Nanobody replacements against a CapF domain protein

The target is the capsular polysaccharide assembling protein CapF C-terminal domain-containing protein from Micromonosporaceae: MTPGFEITVEAEAGDPRGLAHSVSPKALAELGGVADVHLMTVVPGAVRGNHAHARKWEILAALHSDEWELHWCEPGGAPQHRTFTGRGSVTVMVPPFVAHAVRNTGAADLTLTTLSPVAYDIDDPDIIPAPLT

The starting binder is a nanobody, numbered sequentially rather than by an antibody scheme: QVQLVESGGGLVQPGGSLRLSCAASGFTFSKYVMNWYRQVPGQGLEWVTSIFLKGSALYADSVKGRFTVSRDNPKSTVSLQMNSLKPEDTGVYYCMAYNPLKPDEFHWGQGTQVTVSS

Co-folded model of the target and the binder:
Amino acid sequence: MTPGFEITVEAEAGDPRGLAHSVSPKALAELGGVADVHLMTVVPGAVRGNHAHARKWEILAALHSDEWELHWCEPGGAPQHRTFTGRGSVTVMVPPFVAHAVRNTGAADLTLTTLSPVAYDIDDPDIIPAPLT
Amino acid sequence: QVQLVESGGGLVQPGGSLRLSCAASGFTFSKYVMNWYRQVPGQGLEWVTSIFLKGSALYADSVKGRFTVSRDNPKSTVSLQMNSLKPEDTGVYYCMAYNPLKPDEFHWGQGTQVTVSS
């Protein structure tokens, strides 16, 4: 087992009807439960995230049909990013204190789903803002 | 319209104490998470502490046990008590606020300088 920040790209995501993505049982086990799921889009030019979580792990699942960027920064490390192009799906496993952001650099909406082991609590949201992009 | 104004910075000897304050206006203070960050010379912006709507707090490992954050919702202020100060605590300290319902929207103060030097 190699716990930590991990990017998994699906080799074959979809068919002529569109994309389909399954978050693996391994990733779900590492997350430690799912009590919150957010589905969202990122329109061309927009950024989501720019934060870390102090306590929770999080899974980001992306379905994309155009270019986008994942940005992250591990504690004590330098900021990094990775560009994804074309059609595909990506799962990102995010440990506590790893800052992350998603930037849509393409011309089509990016579909993003987040999975969390705890429900969002507006009184204690577990968010530490961390501008990356 | 939204304003965050830090105060209380200054020059202090190692081992000394300072209390920073951040006065907020232009939003419903009790609905916002309040945060302290610092810009250390030659390094990036570093998260120091957060205090949530009900008063629970989180601290960076480098300041745990030495710094205490508190909030006074009626006065719309957040404070940072800094004890046992070290030279590496030197930097510009920024107050920052976000609404948990809009967590991508950050409001920053102008900063206050803290210098720890003998």

All structures and binding changes described here are computed predictions, not experimental observations.

What does L101I do in the binder's CDR3? L101 only grazes the target's I122. The variant scores below its parent, the starting design, and the model cannot place it reliably. Isoleucine branches closer to the backbone and may disturb the loop, but so faint a contact explains little.

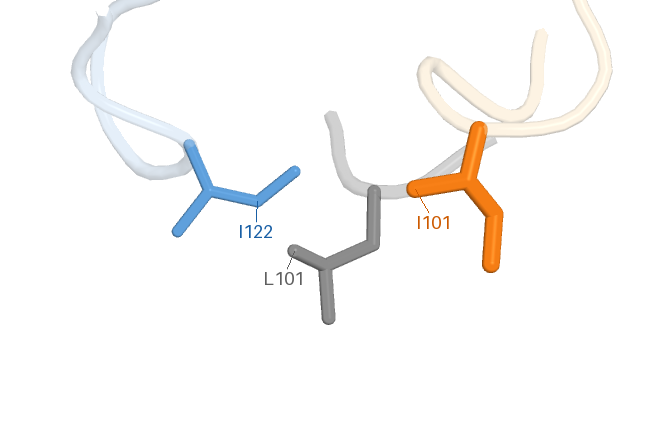
L101I beside the target's I122, with the old side chain gray, the new one orange and target residues blue. The close-ups each come from a single predicted structure, whose polar contacts are dashed; the description keeps to bonds found in a majority of the models.

How does L101I fare together with K54R? The binder's K54, in CDR2, rests against the target's D123. The pair scores far below the parent, with no dependable binding position. The drop exceeds that of L101I alone, suggesting that arginine adds a cost.

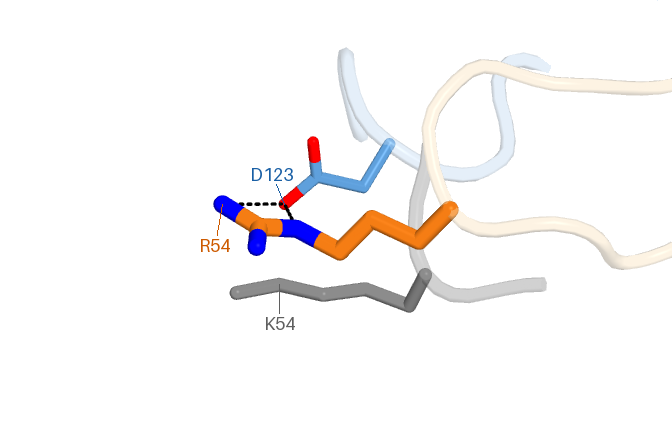
K54R near the target's D123.

Can histidine stand in for tyrosine, as Y98H? The binder's Y98, in CDR3, lies against the target's P125, I127 and P129 and hydrogen-bonds to the I127 backbone. The replacement is predicted to be harmful, and the pose becomes uncertain. A smaller, more polar ring probably covers this nonpolar stretch less well.

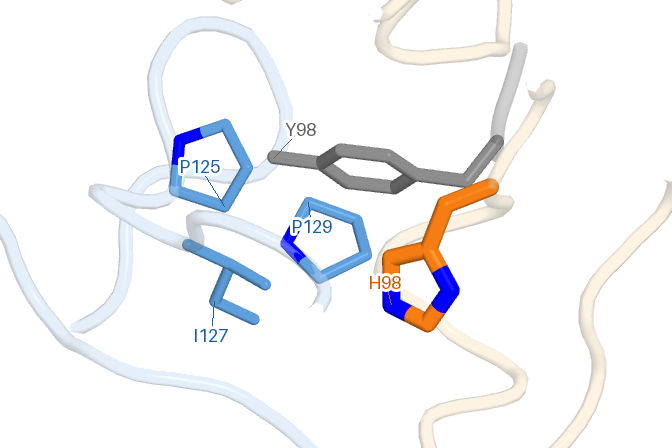
Y98H with the target's P125, I127 and P129.

What about Y98F? This keeps the ring that meets those three target residues and removes only the hydroxyl. It scores below the parent and yields no trustworthy complex. The hydroxyl's bond to the target backbone therefore seems to matter alongside the ring.

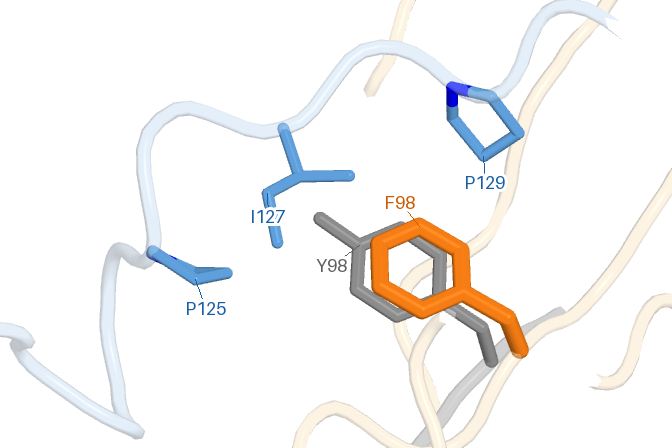
Y98F with the target's P125, I127 and P129.

What happens when D104N removes a charge from CDR3? The binder's D104 has no lasting contact with the target. The replacement is predicted to be harmful, leaving the binder's placement unclear. The contacts do not explain why.

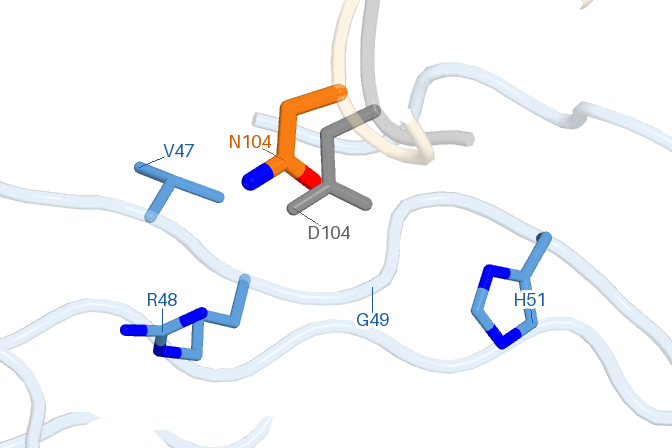
D104N laid onto the parent's pose, near the target's V47, R48, G49 and H51.

How do M96N and L101F do as a pair? Within CDR3, M96 touches the target's P129, while L101 brushes its I122. This variant scores far below the parent and finds no settled pose. A short polar asparagine may be a poor partner for proline, though the bulkier phenylalanine could also be responsible.

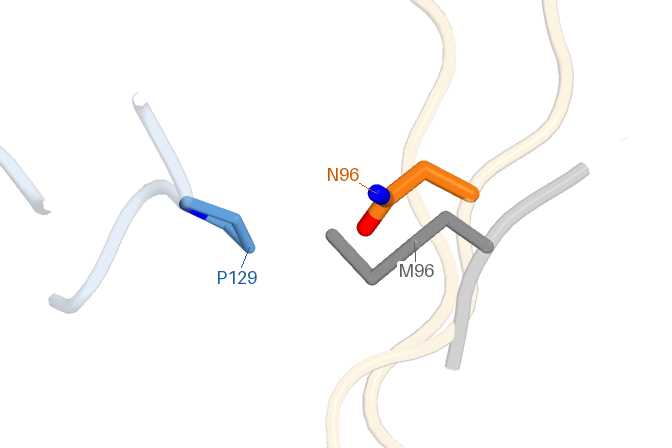
M96N beside the target's P129.

What does K54R do by itself? The original lysine meets the target's acidic D123, and arginine keeps the positive charge. The replacement is predicted to be harmful, with no reliable docking. Charge alone is apparently not enough, and the broader tip of arginine may fit less well.

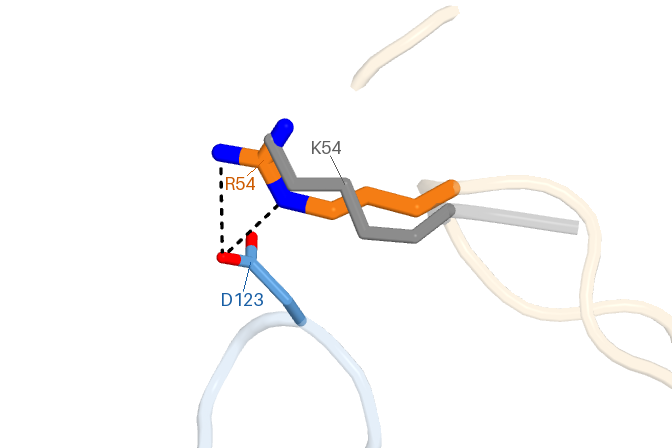
K54R and the target's D123.

And if K54V accompanies Y98F? The lysine touches the target's D123, and the tyrosine bonds to its I127 backbone. Together the replacements score far below the parent, and the arrangement is unresolved. As Y98F alone costs less, losing a long, positive side chain beside the aspartate probably adds to the penalty.

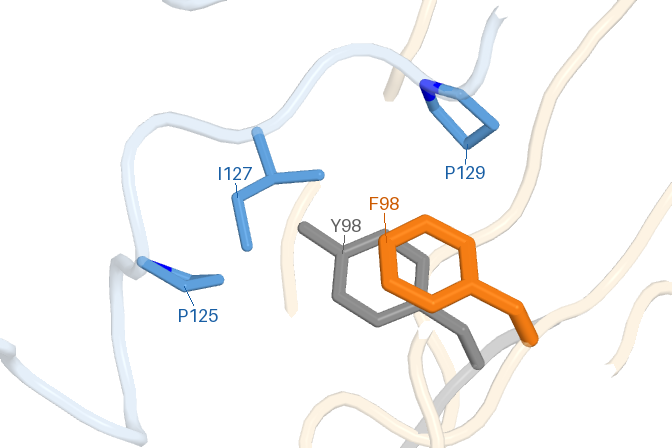
Y98F against the target's P125, I127 and P129.

How does CDR2 respond to L53V? The binder's L53 leans on the target's D123, and their backbones share a hydrogen bond. Valine scores below the parent, without a clear pose. Its branching near the main chain may make that backbone pairing harder to hold.

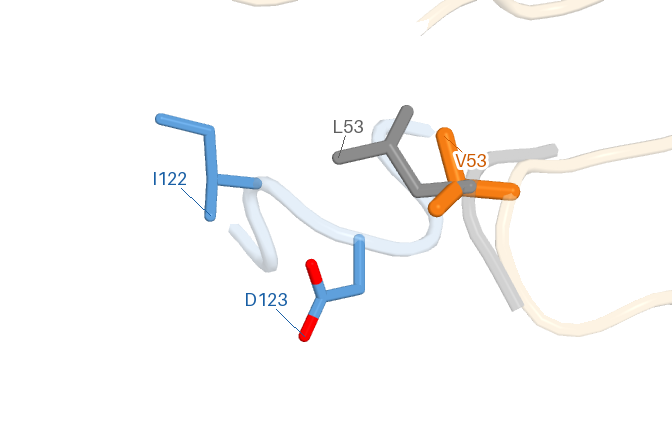
L53V near the target's I122 and D123.

What comes of combining F52R with Y98F? The binder's F52, in CDR2, covers the target's D124 and P125, while Y98 contacts P125 from CDR3. The combination is predicted to be very harmful, and no convincing complex forms. It does worse than Y98F alone, hinting that an aromatic ring suits position 52 better than a charge, despite the nearby aspartates.

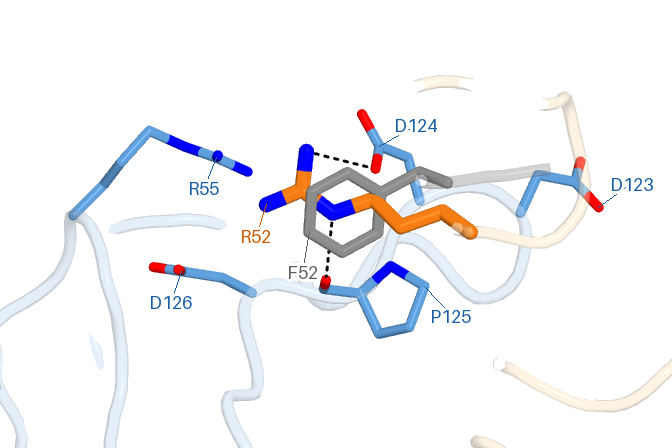
F52R among the target's R55, D123, D124, P125 and D126.

Can Y98R take over the tyrosine's job? That job combines contact with the target's P125, I127 and P129 and a backbone hydrogen bond. Arginine scores far below the parent, leaving the pose in doubt. It can donate hydrogen bonds, but its charge likely suits this nonpolar patch poorly.

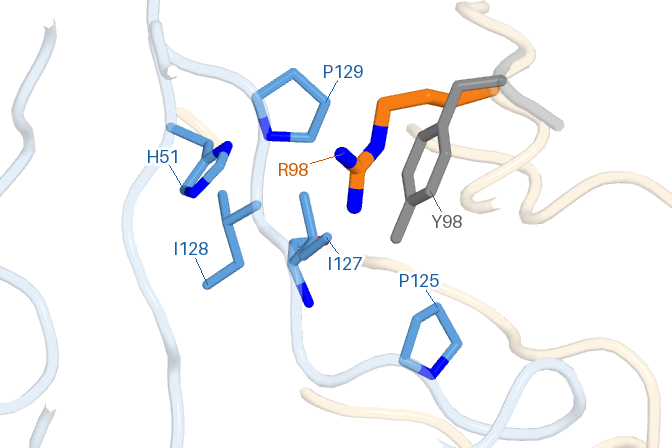
Y98R laid onto the parent's pose, with the target's H51, P125, I127, I128 and P129.

What do L53P and F106Y do together? The binder's L53 pairs with the backbone of the target's D123, and F106, in CDR3, touches its P129. The variant scores below the parent and cannot be positioned with confidence. Proline lacks a backbone NH and may upset the pairing, but this round cannot separate the two replacements.

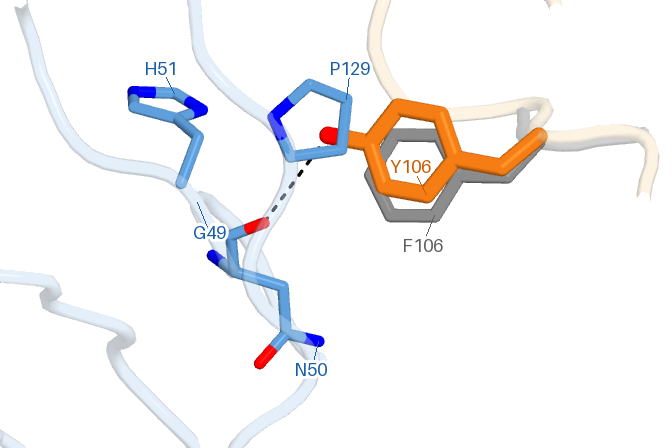
F106Y near the target's G49, N50, H51 and P129.

What follows from P100L in CDR3? The binder's P100 touches the target's I122 and P125, and its backbone hydrogen-bonds to Y120. Leucine scores far above the parent, and this variant becomes the new parent.

The binder shifts, bringing L100 against the target's I127. Binder residues N35, S56 and L58 gain contacts with the target's P129, D124 and D126, respectively. The binder's V33 leaves P125, F52 leaves D124, and L53 loses its backbone bond to D123. Replacing rigid proline may free the loop to settle differently, while leucine offers a good nonpolar partner for isoleucine.

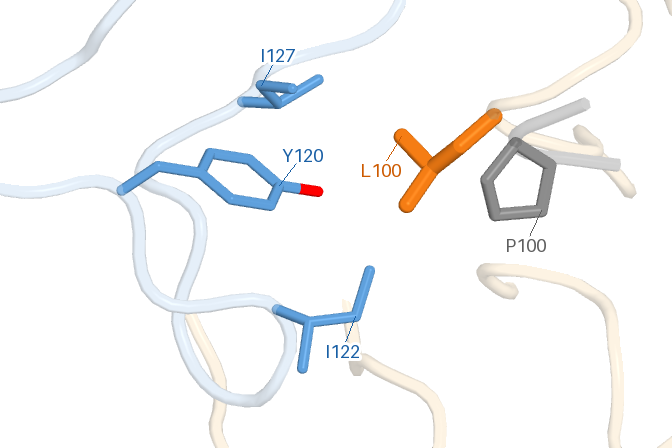
P100L with the old binder laid onto the new pose, showing the target's Y120, I122 and I127.

How do S56A and L58F fare on this parent? In the CDR2 region, S56 meets the target's D124, and L58 meets its A54 and D126. The pair is predicted to be very harmful, and the pose is no longer dependable. Alanine removes a hydroxyl beside an aspartate and phenylalanine may crowd its neighbors, so either could be at fault.

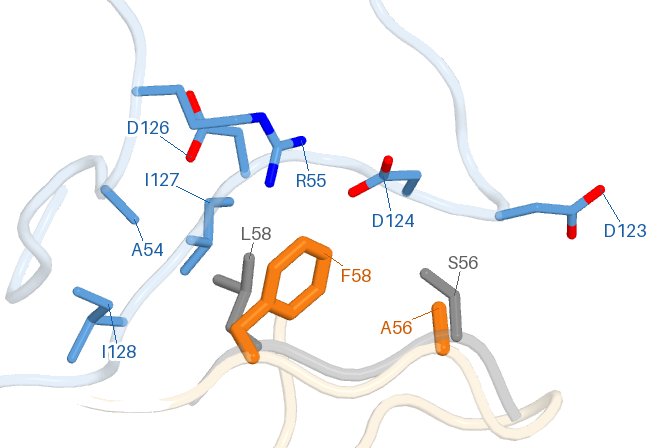
L58F and S56A near the target's A54, R55, D124 and D126.

What about F52Y with M96I? The binder's F52 now rests on the target's P125, and M96 on its P129. This variant scores below the parent and is set aside. Y52 keeps P125 and adds a hydrogen bond to the target's I127 backbone, but I96 makes no stable contact. The binder's F106 gains contact with P129, while S56 loses D124. The shorter reach of isoleucine may outweigh the new bond.

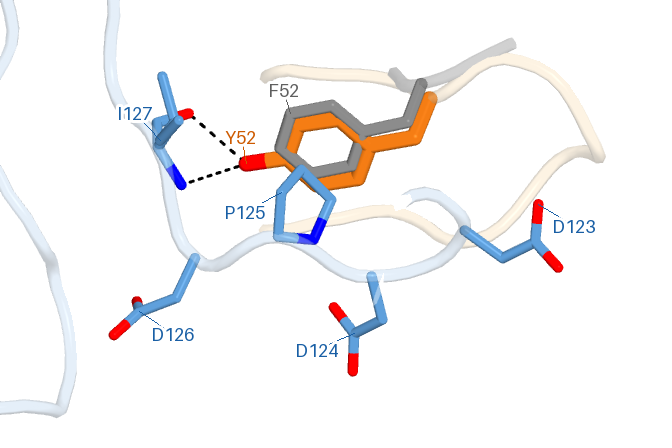
F52Y beside the target's D124, P125, D126 and I127.

And F52Y with P103S? Here F52 again starts against the target's P125, while the backbone of P103, in CDR3, hydrogen-bonds to the target's N50. The pair scores above the parent, and both replacements are carried forward.

Y52 again bonds to the I127 backbone. S103 keeps the N50 bond, nestles against the target's R48 and G49, and hydrogen-bonds to the G49 backbone, although the binder's F106 loses contact with A130. Both new hydroxyls plausibly help by pairing with exposed target backbone, but neither replacement is tested alone.

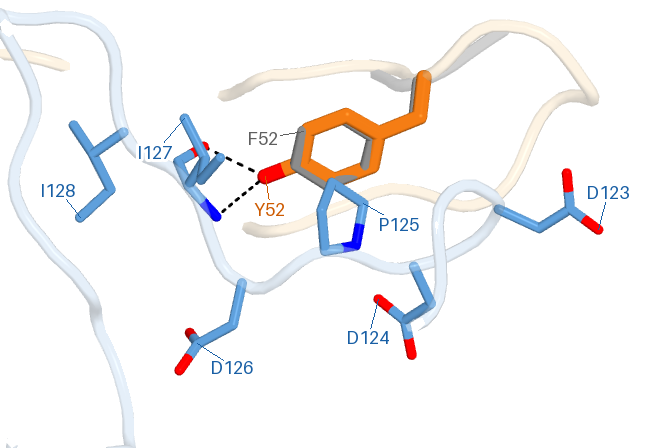
F52Y with the target's P125, I127 and neighboring residues.

What does a larger ring do in F106W? The binder's F106 lies against the target's N50, P129 and P131. Tryptophan is predicted to be helpful and is kept. W106 retains N50 and P131 but gives up P129. Meanwhile, the binder's M96 reaches P131, and Y98 gains a hydrogen bond to the N50 backbone. The broader ring may seat CDR3 more snugly between these two target loops.

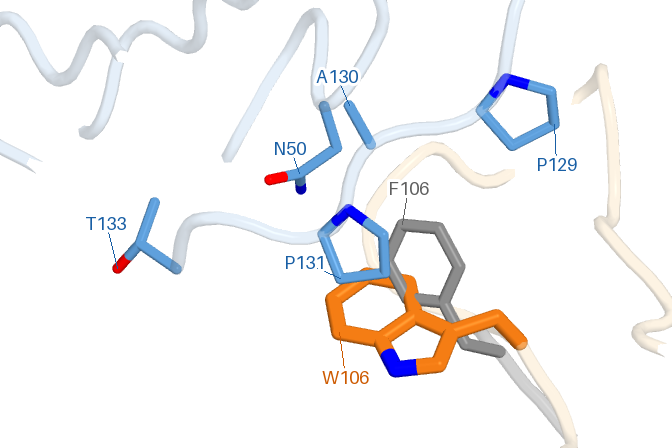
F106W among the target's N50, P129, A130, P131 and T133.

The best design carries F52Y, P100L, P103S and F106W, scores far above the start and has a confidently predicted interface: QVQLVESGGGLVQPGGSLRLSCAASGFTFSKYVMNWYRQVPGQGLEWVTSIYLKGSALYADSVKGRFTVSRDNPKSTVSLQMNSLKPEDTGVYYCMAYNLLKSDEWHWGQGTQVTVSS

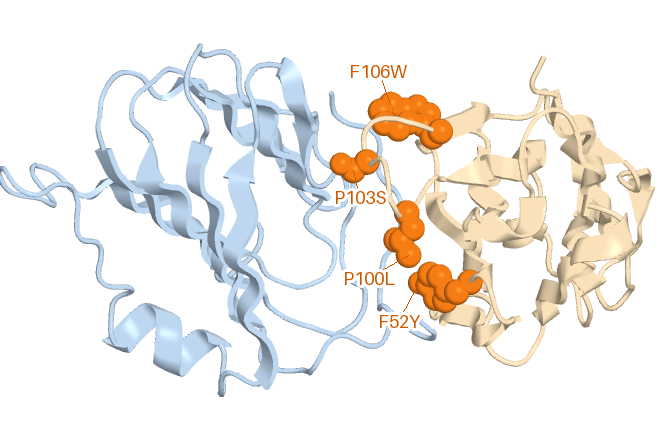
The final complex, with the target pale blue, the binder pale orange and the side chains that differ from the start as orange spheres.

What, then, does this target want from a binder? The predictions favor nonpolar and aromatic side chains along its stretch from P125 to P131. The binder's L100 meets I127, Y52 covers P125, framework W47 meets I128, and W106 lies against P131. The target's P129 is surrounded by the binder's N35, M96 and Y98, with framework Y37 bonding to its backbone.

The predictions also favor hydroxyls that can reach target backbone. The binder's Y52 bonds to I127, Y98 to G49 and N50, and S103 to V47 and G49. At the target's acidic edge, lysine at binder position 54 forms a salt bridge with D123, and serine at 56 hydrogen-bonds to D124.

They disfavor proline at binder position 100 and, at least in the starting pose, histidine, phenylalanine or arginine at 98, along with the seemingly mild L53V, K54R, L101I and D104N. Evidence against shortening M96, putting a charge at 52, or altering S56 and L58 comes only from paired replacements and is less certain.